Interviewer: The target is an HxlR family transcriptional regulator from Terriglobus roseus: MPVDRKRFSSCPIERTLAVLSGRWKAVVVLNLFSGSKRYSDLLRHATGVTERVLTQVLRELEEDGVVQKTDGFWRLTELGFNLIAAMNGLLAWGVQHANALPER

The starting design is an 81-residue minibinder: SSEDEDEELARVLRKLIKKYSKNPEGLGAPFAQALLNAVEAGDRITLRLGLRSLARNYAEMKEDFEEYAGIPIEEAIRRAQ

A model of the two together, with the target as the first chain:
Amino acid sequence: MPVDRKRFSSCPIERTLAVLSGRWKAVVVLNLFSGSKRYSDLLRHATGVTERVLTQVLRELEEDGVVQKTDGFWRLTELGFNLIAAMNGLLAWGVQHANALPER
Amino acid sequence: SSEDEDEELARVLRKLIKKYSKNPEGLGAPFAQALLNAVEAGDRITLRLGLRSLARNYAEMKEDFEEYAGIPIEEAIRRAQ
């Protein structure tokens, strides 16, 4: 067990938002939800992300225990799948209120 | 055999997708679809981890899964190893 485990806010919602902070965290998690992927596939599917940013995002998600790399593929961990379940309400809220939060 | 087990699991997951598609605001149908994708891709690691998360976080879908599958979800997880 690592002595230097990352520490989070005692506030549960701040803890969750820290894991998903920034545009690309949620994008990568949702991409891997649809299936495990090689790095090159993620880079291609996450249109507009640079290699530097994708590499950093994957490291941070891995450090937080949300993703892992096995057999050459990035995939969600069990915690990552649990995070998708927790995002359920947020996704539904965004869909339901698209008129109030218009796309370009 | 392993092929028979995958075919049966796919059948169960398709029934879950059908049931949970009636609630378009939820992640139930997308979750079941992600598991089906893992079955069809032969991605045992993703399948096993996804089933564990289903069991932990989706109590109603876990019960439906077990009803449709005729086995406890823990057995389905063991078969996915």

Where do they meet?

Designer: Mostly on the target's helical surface, around Phe33 and from Glu78 to Gln96, with a strand bearing Arg75 alongside. The binder's second helix lies against Phe33, Phe81 and the patch around Asn88, while its third runs past Arg75, Glu78, Phe81 and Asn82. Nothing here is measured: every structure and every effect on binding is a model's prediction.

Interviewer: Each variant modifies the best design so far, the incumbent. How do the binder swaps Leu49Thr and Tyr58Leu change binding?

Designer: They leave predicted binding about as is, so the start stays. Leu49 rests on target Thr77, Glu78 and Phe81, and Tyr58 on target Ala85. Both replacements are smaller, but the variant has no reliable pose, so I can't say what they touch.

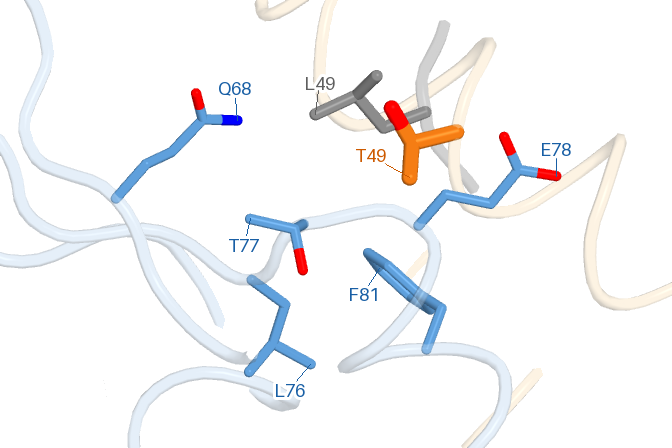
Leu49Thr near target Thr77, Glu78 and Phe81, with the old side chain gray, the new one orange and target residues blue. The close-ups each come from a single predicted structure, whose polar contacts are dashed; the description keeps to bonds found in a majority of the models.

Interviewer: Does the variant with Glu25Gln and Ala34Asn retain less affinity than the incumbent?

Designer: Yes, it's predicted to retain less. Glu25 only grazes target Ala92, while Ala34 sits against target Phe33. A larger, polar asparagine may suit that ring poorly, but the variant's placement is uncertain and either swap could be responsible.

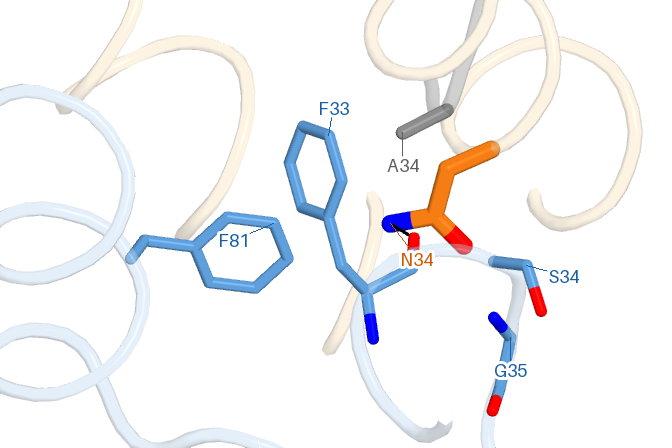
Ala34Asn beside target Phe33, Ser34 and Phe81.

Interviewer: Are Asn37Tyr and Ile45Met an improvement or a regression?

Designer: A predicted regression. Asn37 brushes target Ser34, and Ile45, in the third helix, leans on target Arg75. One swap adds a bulky ring and the other trades a branched side chain for a flexible one. No dependable pose shows which matters.

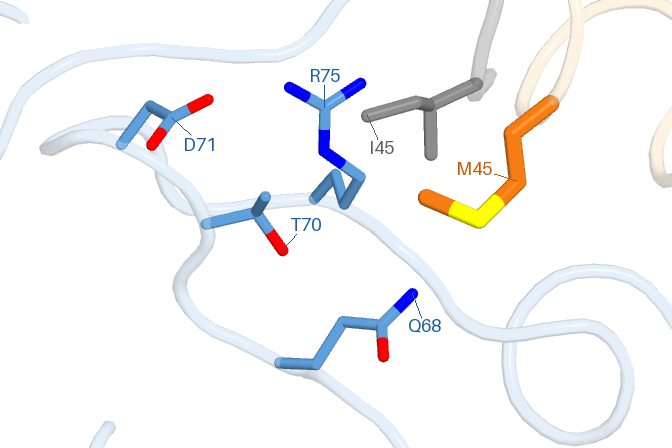
Ile45Met near target Gln68, Thr70 and Arg75.

Interviewer: Suppose someone swaps in Glu25Ser and Pro30Phe. Is that an upgrade?

Designer: No, more of a wash in the model, and neither is kept. Ser25 stays as marginal as the glutamate. Phe30 settles onto target Phe33 and Ser34, where proline only skims Phe33. Binder Arg52 gains a salt bridge to target Glu78, but binder Ser53 loses a hydrogen bond to the backbone of target Asn82, so gains and losses may cancel.

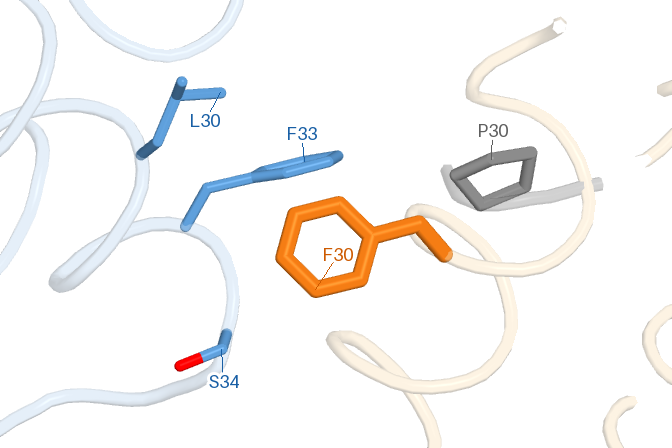
Pro30Phe beside target Leu30, Phe33 and Ser34.

Interviewer: Does Asn37Ser impair binding?

Designer: Yes, predicted binding is impaired. This second-helix asparagine hardly reaches target Ser34, and the shorter serine yields no trustworthy pose. So faint a contact doesn't explain the loss.

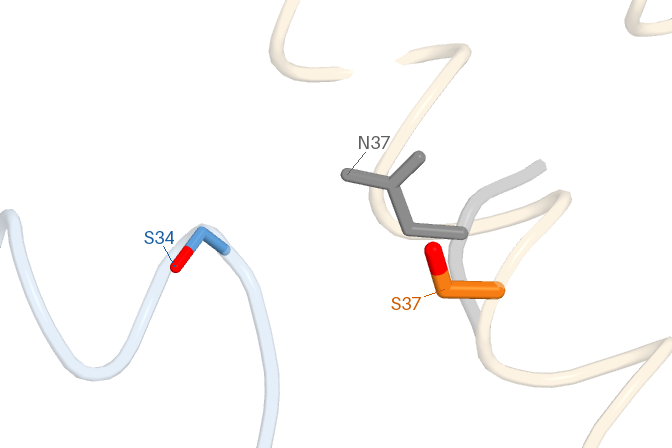
Asn37Ser next to target Ser34.

Interviewer: What does Gly50Asn do?

Designer: It erodes predicted binding. Gly50 sits in the third helix, just within reach of target Phe81. Glycine may leave room for that ring which asparagine would crowd, though without a firm pose that is only an inference.

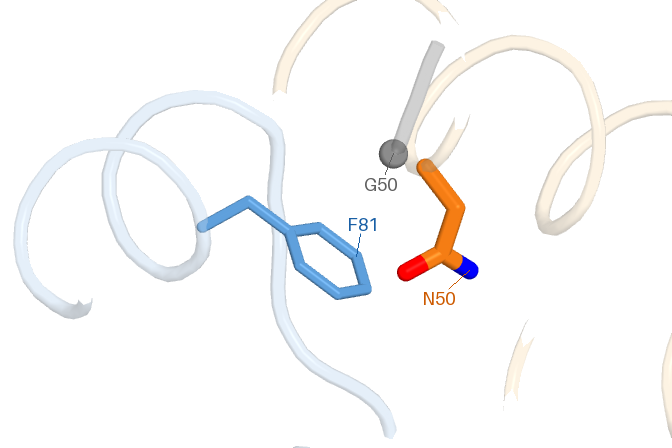
Gly50Asn next to target Phe81.

Interviewer: With Glu25Leu and Leu27Phe, does the binder retain less affinity?

Designer: No, it's predicted to hold more, and it becomes the incumbent. Leu25, in the loop before the second helix, packs against target Ala92 and Gln96, where glutamate scarcely makes contact. At 27, leucine touches target Ile84, Asn88 and Leu91, while phenylalanine lies on Ala85 and Asn88. The backbone hydrogen bond to Asn88 passes from binder residue 27 to 25. Nonpolar bulk plausibly suits this largely hydrophobic stretch, but the two swaps share the credit.

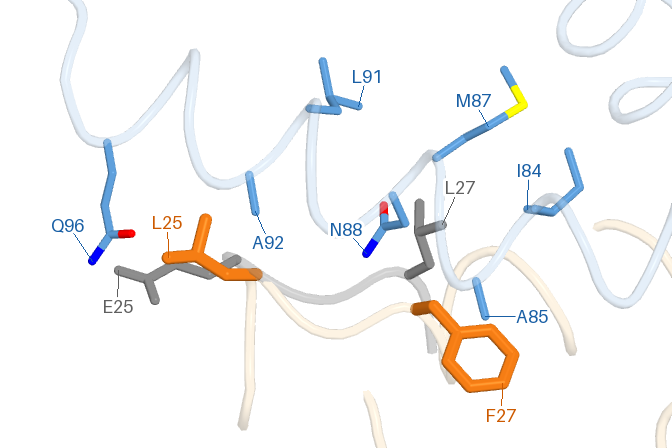
Leu27Phe and Glu25Leu along target Ile84, Ala85, Asn88, Leu91, Ala92 and Gln96.

Interviewer: Is Thr46Asn an improvement or a regression?

Designer: A regression, by the prediction. Both residues hydrogen-bond to target Arg75 and touch target Phe81. The losses lie elsewhere: binder Leu25 leaves target Ala92, binder Arg52 leaves target Glu78, and binder Ser53 loses its bond to the target's Asn82 backbone. Threonine's compact, branched shape may seat the third helix better.

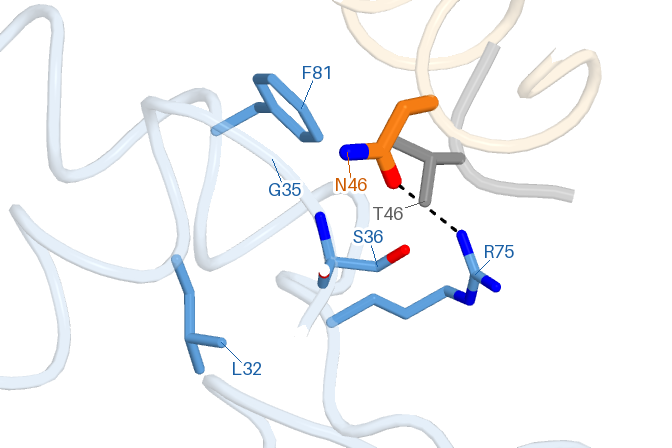
Thr46Asn near target Ser36, Arg75 and Phe81.

Interviewer: Would Phe31His be an upgrade?

Designer: Yes, a predicted upgrade, and it's carried forward. In the incumbent, this second-helix phenylalanine touches only target Phe81, whereas histidine meets both Phe33 and Phe81. The smaller, more polar ring may fit better beside that aromatic pair, though binder Leu25 gives up target Gln96.

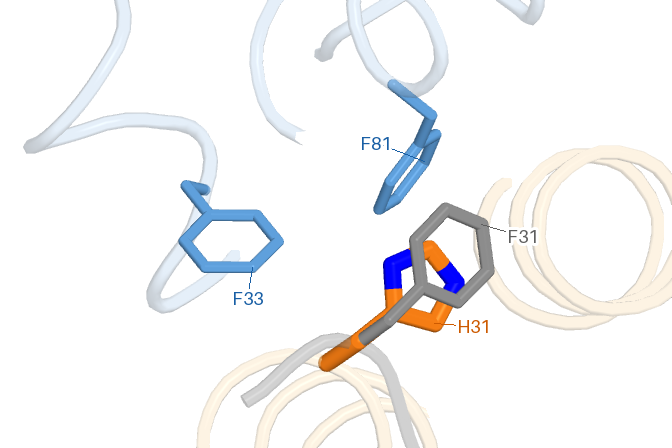
Phe31His with target Phe33 and Phe81.

Interviewer: Do Leu25Val and Asp43Thr impair binding?

Designer: Yes, predicted binding is severely impaired. In the current incumbent, Leu25 reaches target Val95, and the loop residue Asp43 forms a hydrogen bond with target Ser36 and a salt bridge with target Arg75. Valine is shorter, and threonine has no charge to pair with arginine. Either could hurt, and the model can't place the variant with confidence.

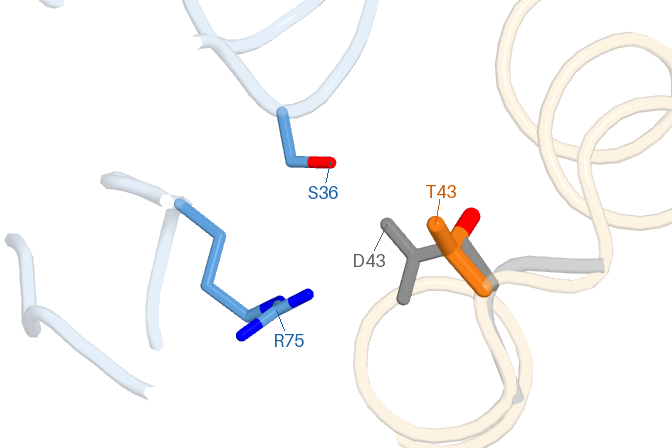
Asp43Thr by target Ser36 and Arg75, with the variant overlaid on the earlier design's pose.

Interviewer: How do Phe27Tyr and Ser53Leu change binding?

Designer: They erode it sharply in the prediction. Phe27 is now modelled among target Leu30, Phe33, Ile84, Met87, Asn88 and Leu91, a mostly greasy pocket where a hydroxyl may lack a partner. Ser53 hydrogen-bonds to the side chain and backbone of target Asn82, and leucine has no hydroxyl to offer. With no credible pose, both remain suspects.

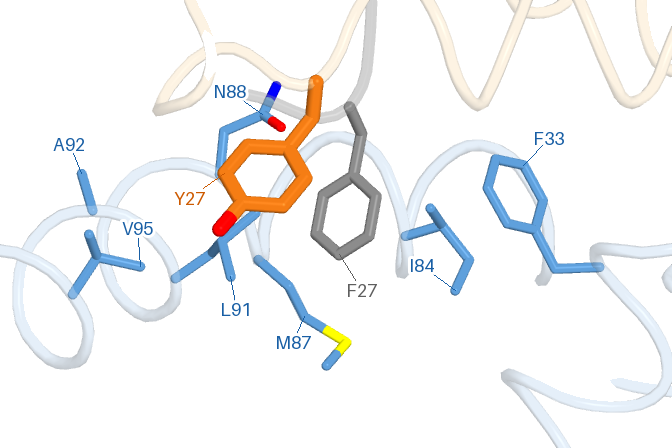
Phe27Tyr among target Phe33, Ile84, Met87, Asn88 and Leu91, with the variant overlaid on the earlier design's pose.

Interviewer: Does the variant with Phe27Asn and His31Tyr retain less affinity?

Designer: Yes, less is expected. Of phenylalanine's many pocket contacts, Asn27 keeps only target Asn88, and the backbone hydrogen bond goes too. Tyr31 touches the same two target rings as histidine. Binder Leu25 regains target Gln96, while binder Pro30 slips off target Phe33. The emptied pocket seems the likelier cause, though it isn't isolated.

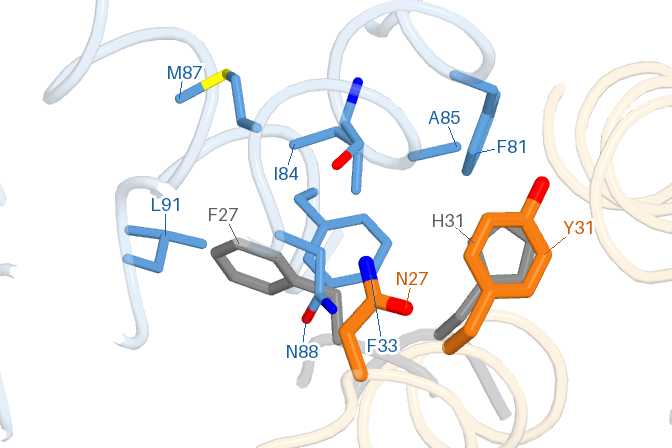
Phe27Asn and His31Tyr near target Phe33, Phe81, Ile84, Asn88 and Leu91.

Interviewer: Is Leu49Tyr an improvement or a regression?

Designer: A predicted improvement, giving a new incumbent. Tyrosine keeps leucine's contacts with target Thr77, Glu78 and Phe81, and extends to target Gln68, packing against it and forming a hydrogen bond. A long ring with a polar tip seems well matched to this partly polar surface.

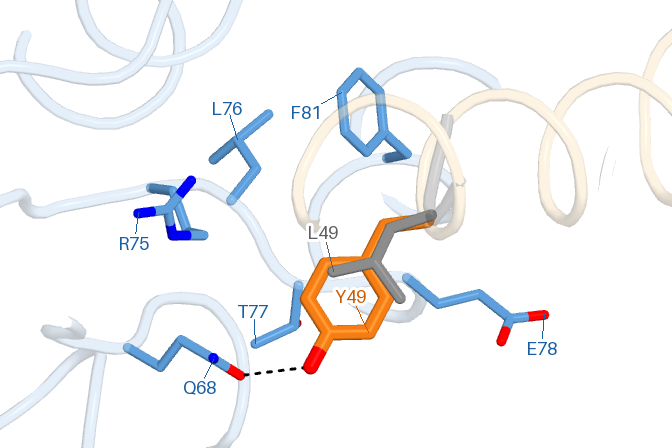
Leu49Tyr among target Gln68, Thr77, Glu78 and Phe81.

Interviewer: Suppose someone swaps in Phe65Leu. An upgrade?

Designer: No, the model calls it about even, so Phe65 stays. Neither residue makes lasting contact with the target from the fourth helix. Binder Tyr58 picks up a hydrogen bond to target Asn88, with no clear benefit.

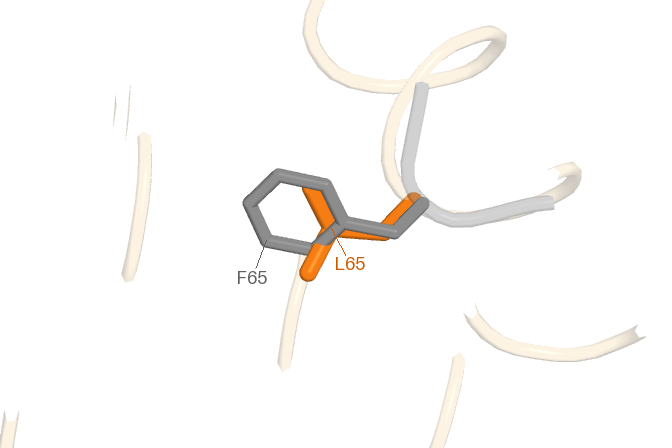
Phe65Leu, with no target residue close enough to draw.

Interviewer: Do Gly26Thr and Ala59Pro impair binding?

Designer: No, they improve predicted binding, and both are kept. Gly26 only skirts target Asn88 and Leu91, whereas threonine gives the loop a side chain that rests on Asn88. Position 59, at the start of the fourth helix, stays clear of the target, though proline might stiffen that turn. Binder Leu25 also gains target Ala92, binder Tyr49 gains target Arg75, and binder Tyr58 hydrogen-bonds to target Asn88. I can't divide the benefit between the swaps.

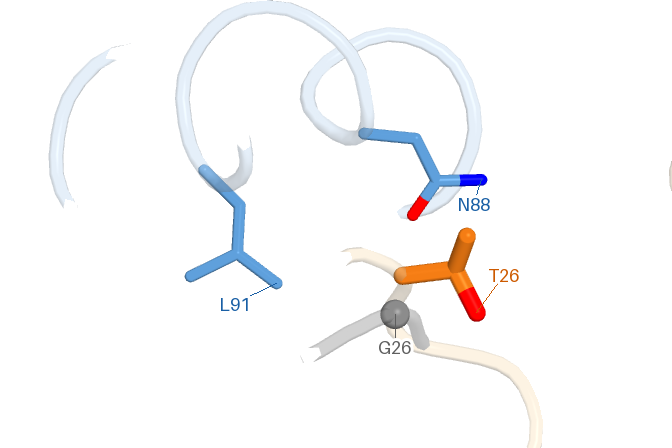
Gly26Thr beside target Asn88 and Leu91.

Interviewer: What do His31Arg and Tyr49His do to binding?

Designer: They greatly erode predicted binding. Arg31 loses histidine's contact with target Phe81 and merely grazes target Phe33. His49 keeps the hydrogen bond to target Gln68 and still touches Thr77 and Phe81, but no longer packs against Gln68, Arg75 or Glu78. Binder Leu25 and Thr26 lose packing too. A new salt bridge from binder Arg56 to target Glu78 doesn't compensate, which suggests that snug ring contacts matter more here.

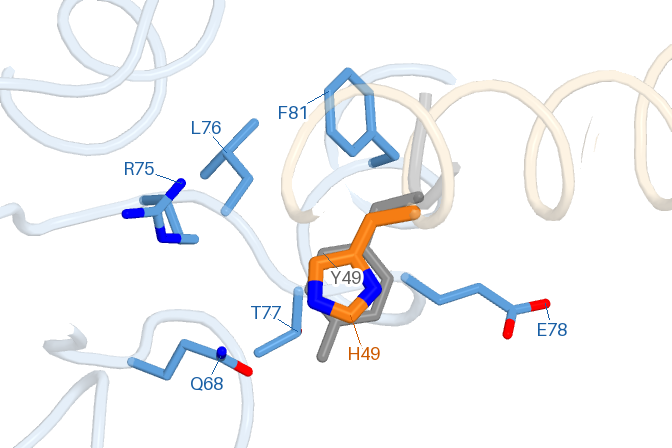
Tyr49His among target Gln68, Arg75, Thr77, Glu78 and Phe81.

Interviewer: Which design comes out best overall?

Designer: The one carrying Glu25Leu, Gly26Thr, Leu27Phe, Phe31His, Leu49Tyr and Ala59Pro. It's predicted to bind far better than the start, with a confidently modelled interface.

Its sequence is: SSEDEDEELARVLRKLIKKYSKNPLTFGAPHAQALLNAVEAGDRITLRYGLRSLARNYPEMKEDFEEYAGIPIEEAIRRAQ

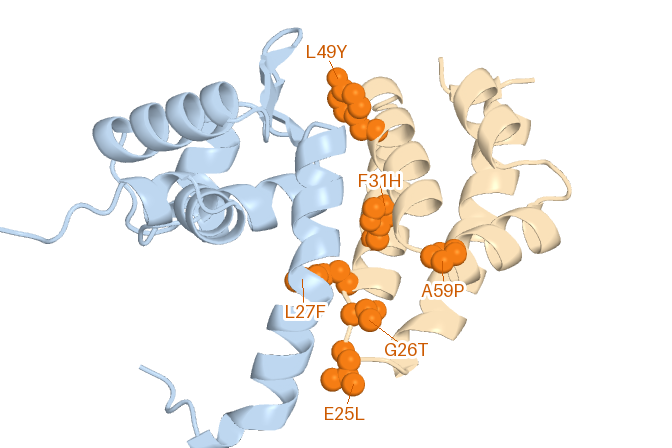
The final complex, with the target pale blue, the binder pale orange and side chains that differ from the start as orange spheres.

Interviewer: So what does this target want from a binder?

Designer: The predictions favor nonpolar bulk along the target's helix from Ile84 to Gln96: leucine at binder position 25 and phenylalanine at 27, with Thr26 against target Asn88. Target Phe33 and Phe81 are best met by histidine at binder position 31, with small residues kept nearby at 34 and 50. At 49 they favor tyrosine, which spans target Gln68 to Phe81 and adds a hydrogen bond.

They also favor keeping the binder's polar anchors: Asp43 and Thr46 on target Arg75, Ser53 and Asn57 on target Asn82, and Asn37, which ends up bonded to the backbone of target Ser34.

Taken singly, serine at 37 and asparagine at 46 or 50 are disfavored. The warnings from paired swaps are less certain, but they argue against polar groups at 27, arginine at 31, shorter side chains at 25 or 49, and removing the charge at 43 or the hydroxyl at 53.